Engineer: The target is a bacterial HTH hxlR-type domain-containing protein.

Target sequence: MIKKEERNSIIEICPVRNVVSRFGNKWALLVILVLSEQGTVRFNELCRLIPDVSSRVLSGTLRTLEADGLIARKVYPVVPPKVEYRLTDIGSSLVPFIVQLTEWAQTNMKSIIKHRKKLEAKQME

Starting nanobody, numbered sequentially: EVQLLESGGGEVQPGGSLRLSCAASGFTIHLYYMSWYRQAPGKQREWVSTIAPLGNTEYAESVKGRFTISRDNAKNTLYLQMSSLRAEDTAVYYCARKERLAFFYPGIDLDVWGQGTLVTVKP

Co-folded model of the target and the binder:
Amino acid sequence: MIKKEERNSIIEICPVRNVVSRFGNKWALLVILVLSEQGTVRFNELCRLIPDVSSRVLSGTLRTLEADGLIARKVYPVVPPKVEYRLTDIGSSLVPFIVQLTEWAQTNMKSIIKHRKKLEAKQME
Amino acid sequence: EVQLLESGGGEVQPGGSLRLSCAASGFTIHLYYMSWYRQAPGKQREWVSTIAPLGNTEYAESVKGRFTISRDNAKNTLYLQMSSLRAEDTAVYYCARKERLAFFYPGIDLDVWGQGTLVTVKP
């Protein structure tokens, strides 16, 4: 049995699982894609471009990405405060992998939907 | 700044060939769906061809077998090789970067367009 302190140490030492988990988080993926297309983007514009995310979830997603060093945050000292986000170099290096996954999804979407519909029809019989 | 600059247009005889170029700056061309469109006088802009990030290509039926889309990733440049040109191919040809976000959210139109290059096939 791994002790709590040893378990926490393993998590701190093994950042790969944390970075890879971003591919399982749709909001993190969408933020990275928006910033890759738009460059430097304000918080309110991110809300507009990702309309189905709540401001609370978006803020948490941005905080996580910033903490991982995948995005950079800049606050301007104006009234009201202006906050902008952009990809870091490390964040930008993830974009090719996200693009490949997206293209795979586009290529296979018709087959996936067809299979799901066939299974749903069978279950209703 | 994201920019697309087309070149290579001109006048050509029926059955002739031209190669159009689209120099891209401000982004990495092979990470995007890149397309050619054209607009003939008095007509709406129509899709011609697309190359996907992984290299798959698609063509409008009217140009299949005659046009070839390609790119040079080192030069960050998109190409359209046109052969067996016909009078109906006369148009202003546009290079476009297709927005990935529209794949997730229909109705967003943030595509980036070039200024266009004129291709004239003499009758």

Analyst: The structures and binding outcomes discussed here are computed predictions, not measurements.

Engineer: With the starting nanobody as the template, what does P53K/Y105N do?

Analyst: Predicted binding is much weaker. In the template, P53 in CDR2 rests on target V99, while Y105 in CDR3 lies against the target loop I50, P51 and D52 and hydrogen-bonds to D52. The variant has no reliable pose. Both changes could cost nonpolar contact, but their effects can't be separated.

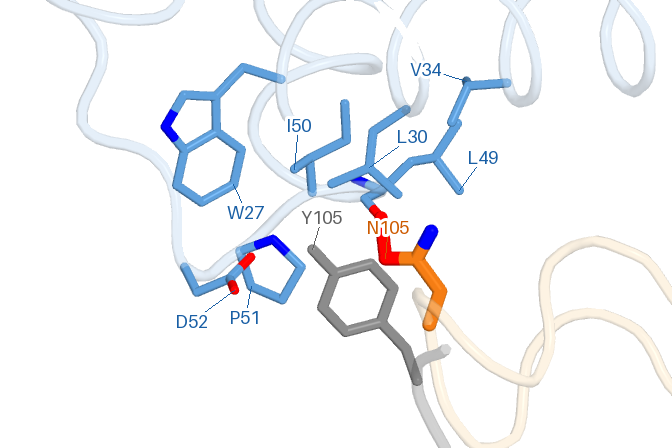
Y105N near target I50, P51 and D52, with the old side chain gray, the new one orange and target residues blue. Dashes in these pictures mark polar contacts in a single prediction; the text follows the consensus of the predictions, so the two can differ.

Engineer: How about Y32L, in CDR1?

Analyst: It comes out behind in the prediction. Binder Y32 sits against target E37, and the leucine variant can't be placed with confidence. A purely aliphatic side chain is plausibly a poorer neighbor for a carboxylate than tyrosine is.

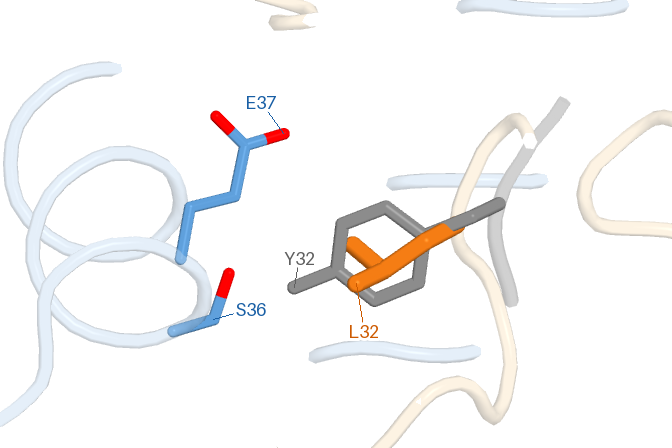
Y32L beside target S36 and E37.

Engineer: What happens with L101Y/F104I in CDR3?

Analyst: The calculation strongly disfavors it. Binder L101 touches target V34 and L49, and binder F104 nestles against target L30, L33 and T102. The new contacts are uncertain. Tyrosine may crowd this largely hydrophobic surface, or isoleucine may underfill it.

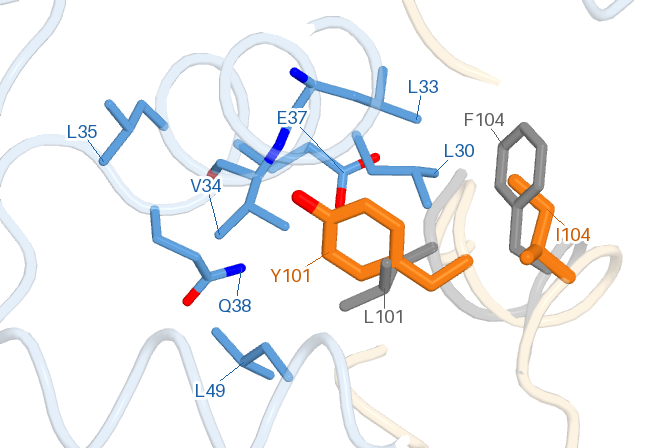
L101Y/F104I with target L30, L33, V34 and L49.

Engineer: And Y33F/F104S?

Analyst: That variant is predicted to bind far more weakly, and its placement is unresolved. Y33 in CDR1 only grazes target E103 and Q106, whereas F104 covers a hydrophobic patch. Trading that ring for a small polar serine is the likelier cause, though the pair doesn't isolate it.

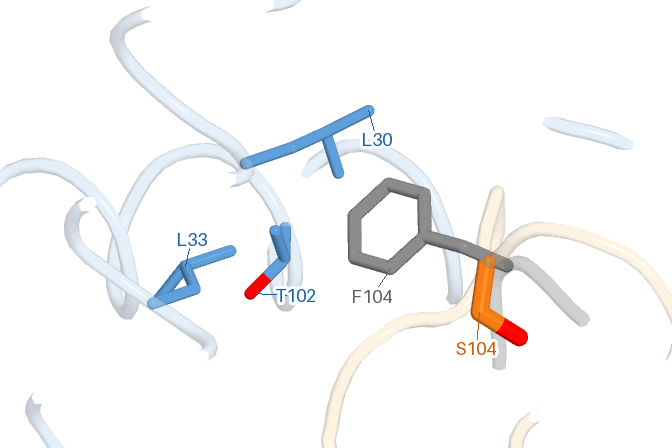
F104S with target L30, L33 and T102.

Engineer: How does A52K in CDR2 fare?

Analyst: Predicted binding is about the same, so the template stays. Alanine hardly reaches target E103, and lysine lies against it. Despite the opposite charges, no salt bridge appears, and the added contact brings no clear benefit.

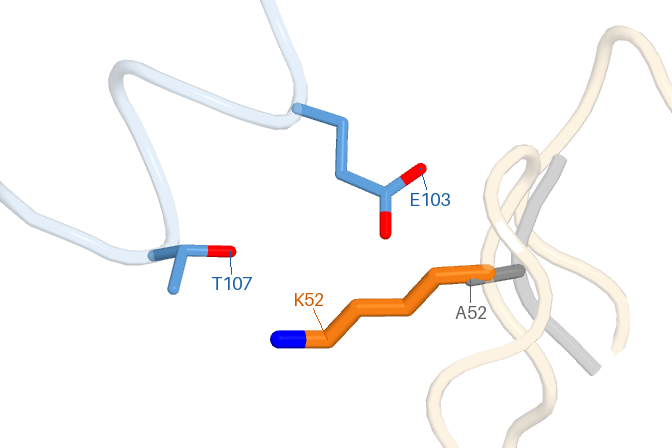
A52K near target E103 and T107.

Engineer: What does Y32H give?

Analyst: Weaker predicted binding, with no dependable pose. Histidine keeps a ring and some polarity, yet like leucine it doesn't stand in for tyrosine against target E37. Tyrosine's longer reach or its hydroxyl may be what matters.

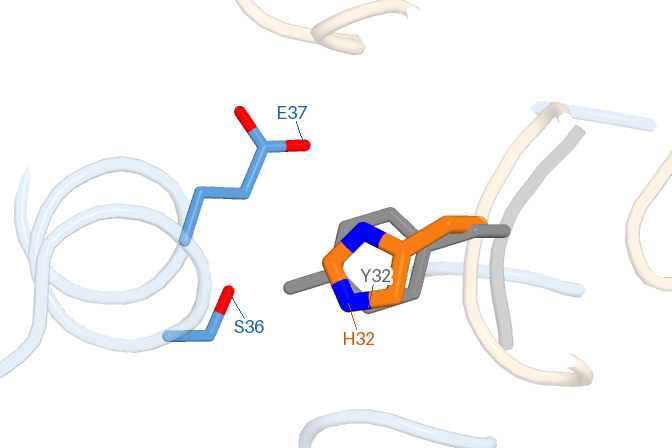
Y32H beside target S36 and E37.

Engineer: What about L54K/F103D?

Analyst: It is disfavored by the calculation. L54 in CDR2 leans on target Q100 and E103, with a backbone hydrogen bond to E103, and F103 in CDR3 meets target Q106. The variant's contacts can't be established. This helix face may prefer nonpolar bulk despite its polar residues, but either change could be responsible.

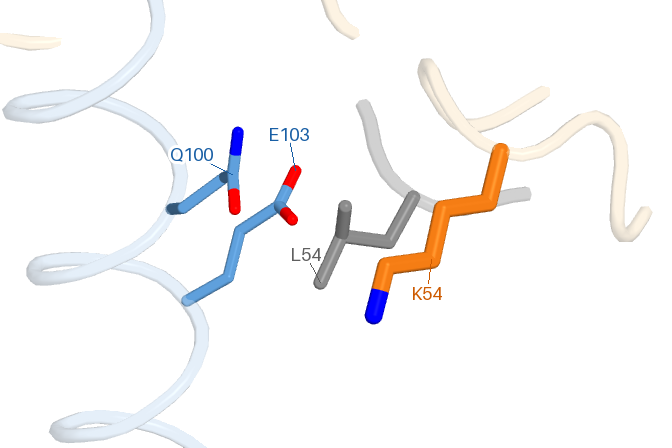
L54K with target Q100 and E103.

Engineer: Where does R100N, in CDR3, land?

Analyst: Far behind in the prediction. Binder R100 stretches across target L33, E37 and V99, hydrogen-bonds to S36, and holds E37 through both a salt bridge and a backbone hydrogen bond. No trustworthy pose emerges with asparagine, which is probably too small to cover that surface.

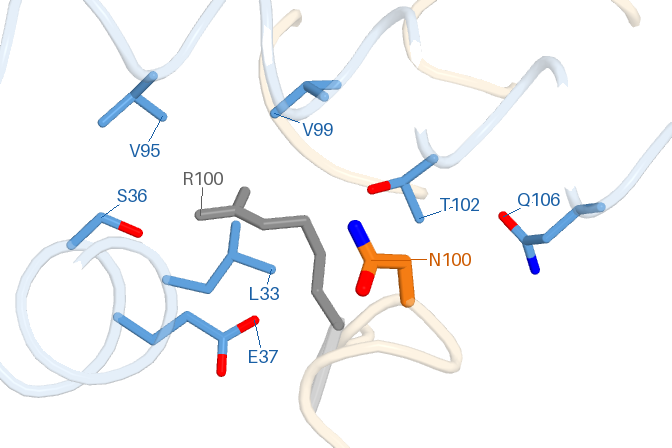
R100N laid onto the template's pose, near target L33, S36, E37 and V99.

Engineer: And L101D, next door?

Analyst: It is predicted to bind more weakly. The pose is uncertain, but the change would put a carboxylate where leucine meets target V34 and L49. Stripping water from a charge is costly, and those side chains offer nothing in return.

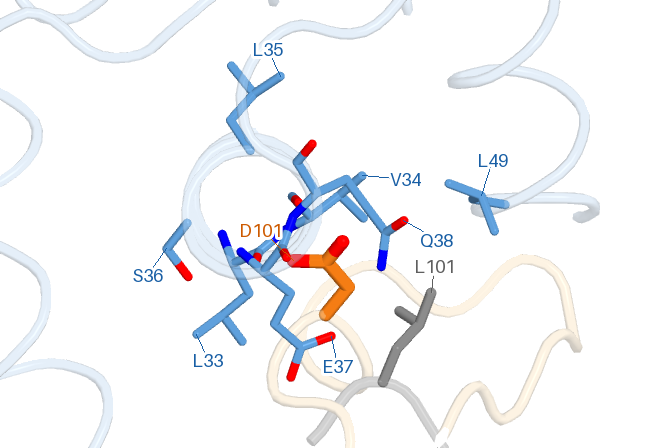
L101D laid onto the template's pose, near target V34, E37 and L49.

Engineer: What is the effect of L54I?

Analyst: It comes out roughly level in the prediction and isn't kept. Isoleucine still touches target E103 but loses Q100 and the backbone hydrogen bond. Elsewhere, binder Y33 settles against E103, while binder R100 and F104 lose their packing against target E37 and T102, respectively. The contacts don't explain why those losses cost so little.

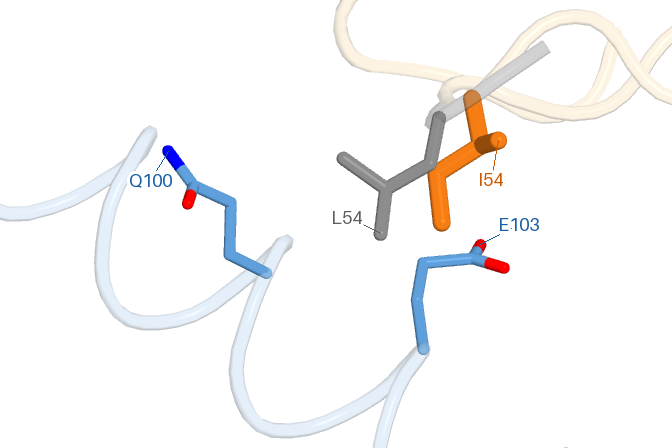
L54I with target Q100 and E103.

Engineer: How does A52T compare?

Analyst: Predicted binding is much stronger, and this variant becomes the template. Where alanine only brushes target E103, threonine sits against it and forms a hydrogen bond. Binder N56 gains a hydrogen bond to E103 too, and binder Y33 closes in on it, although binder Y32 loses its packing against target E37. Since lysine adds contact here without benefit, the gain probably comes from a short, well-placed hydrogen-bond donor.

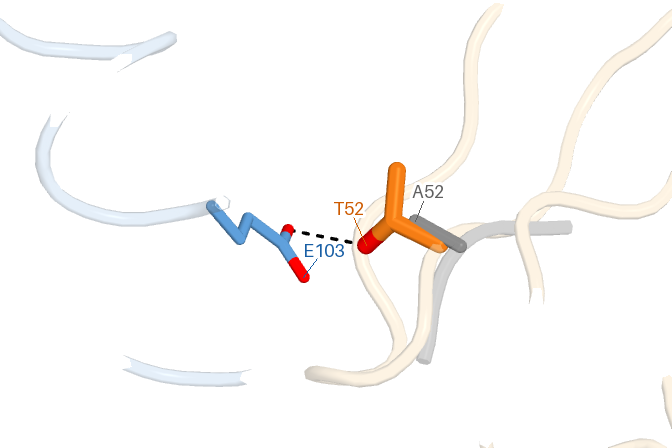
A52T beside target E103.

Engineer: On that template, what does F104K do?

Analyst: The calculation disfavors it heavily and gives no reliable pose. Lysine would replace a flat hydrophobic ring with a flexible, charged chain beside target L30, L33 and T102. This single change shows that position 104 matters on its own, consistent with the paired variants carrying isoleucine or serine there.

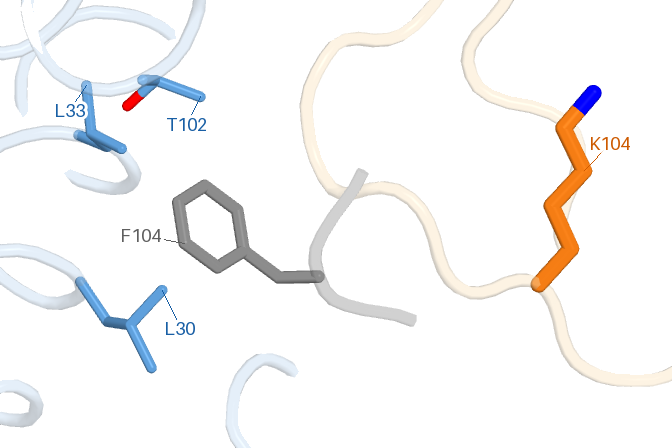
F104K laid onto the template's pose, with target L30, L33 and T102.

Engineer: What about E99S in CDR3?

Analyst: It is predicted to bind more tightly, so E99S joins A52T in the template. Binder E99 places a negative charge near target E37, whereas serine hydrogen-bonds to that residue. Binder Y32 also gains a hydrogen bond to E37. Replacing repulsion with hydrogen bonding seems to outweigh the loss of binder R97's salt bridge to E37 and of binder R100's contact with target L33.

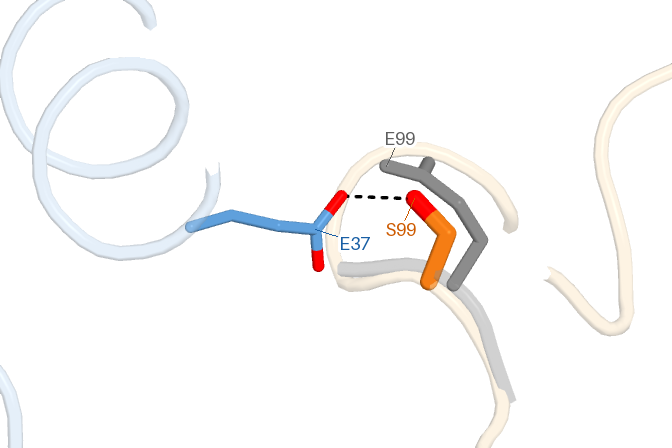
E99S beside target E37.

Engineer: And Y33K?

Analyst: That one falls behind in the prediction. Binder Y33 now rests against target E103, but lysine makes no lasting contact with the target. A flexible charged chain may stay in solvent even with an acid nearby, leaving the ring's contribution unreplaced.

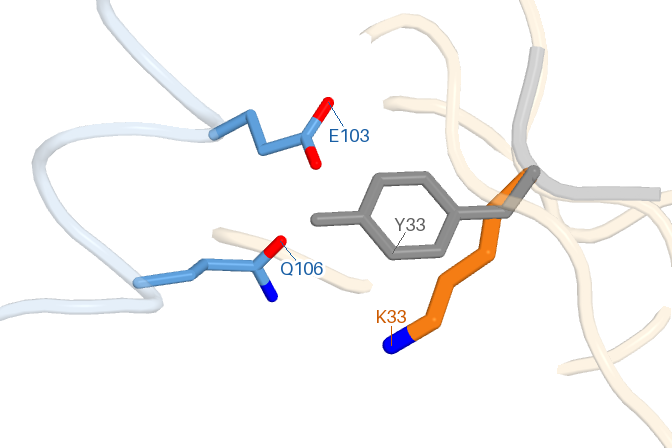
Y33K near target E103 and Q106.

Engineer: How does T28D/R100H fare?

Analyst: It comes out ahead in the prediction, and both changes enter the template. Position 28 in CDR1 has no persistent target contact before or after. At binder position 100, histidine gives up arginine's hydrogen bond to target S36 and its contact with V99, keeps the backbone hydrogen bond to E37, and fits against L33 and E37. Arginine already lacks its E37 salt bridge by this stage, and a ring may supply packing that asparagine can't. That points toward R100H, but a contribution from T28D can't be excluded.

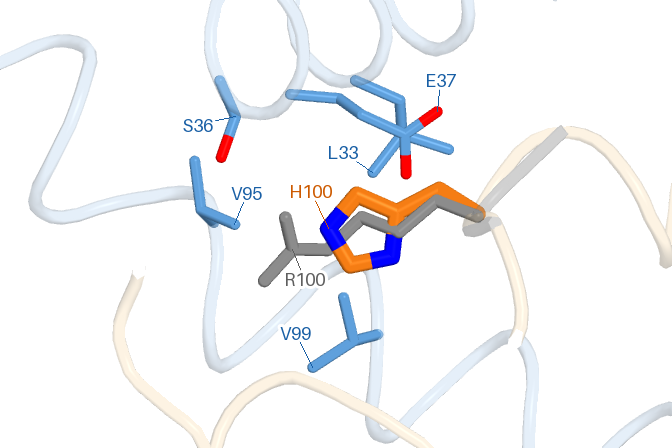
R100H with target L33, S36, E37 and V99.

Engineer: What happens with H100Y/Y105F?

Analyst: Predicted binding is weaker, so neither change is kept. Binder Y100 retains the backbone hydrogen bond to target E37 but shifts its packing from L33 and E37 to V99. Binder F105 still covers target I50 and P51 but, lacking the hydroxyl, no longer bonds to or touches D52. Binder Y32 also loses its hydrogen bond to E37, and binder F103 its contact with target T102. Binder D111 is no longer close to the like charge of E37, which apparently doesn't compensate. Either change could account for the decline.

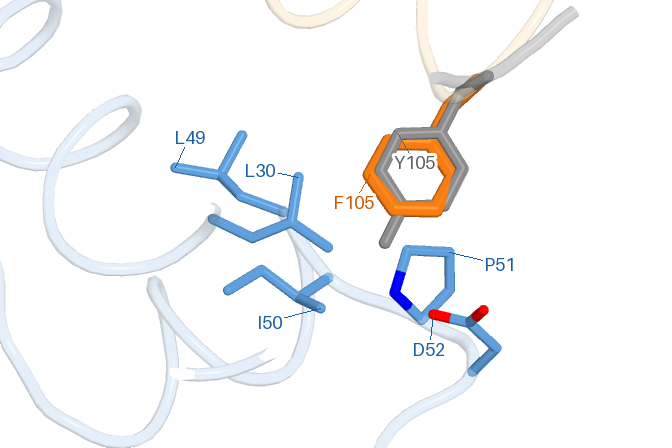
Y105F with target I50, P51 and D52.

Engineer: Which design ranks highest overall?

Analyst: The one carrying T28D/A52T/E99S/R100H, which is predicted to bind far more tightly than the starting nanobody.

Its sequence: EVQLLESGGGEVQPGGSLRLSCAASGFDIHLYYMSWYRQAPGKQREWVSTITPLGNTEYAESVKGRFTISRDNAKNTLYLQMSSLRAEDTAVYYCARKSHLAFFYPGIDLDVWGQGTLVTVKP

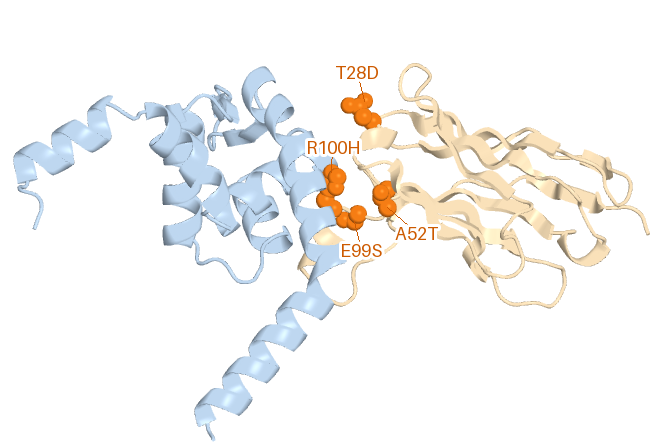
The whole final complex, with the target pale blue, the binder pale orange and the side chains of T28D/A52T/E99S/R100H as orange spheres.

Engineer: What does this target want from a binder?

Analyst: The predictions favor hydrophobic coverage by CDR3, together with neutral hydrogen-bond donors around the target's glutamates. For coverage, they favor phenylalanine at binder position 104 against target L30, L33 and T102, leucine at 101 against target V34, and tyrosine at 105 along the target's I50 to D52 loop. Binder P53, L54 and F103 cover the target helix from V99 to Q106, and isoleucine is tolerated at 54. The evidence for binder positions 53, 103 and 105 comes only from paired changes.

Around target E103, they favor threonine at binder position 52, supported by Y33 and N56. Around target E37, they favor serine at 99, tyrosine at 32 and a side chain at 100 with enough surface to pack, with histidine ranking best in combination with T28D.

They disfavor charges on the hydrophobic patch, a glutamate at binder position 99 facing target E37, asparagine at 100, and the tested replacements for the rings at 32, 33 and 104. Opposite charge alone doesn't appear sufficient either, since no lysine placed near target E103 improves predicted binding.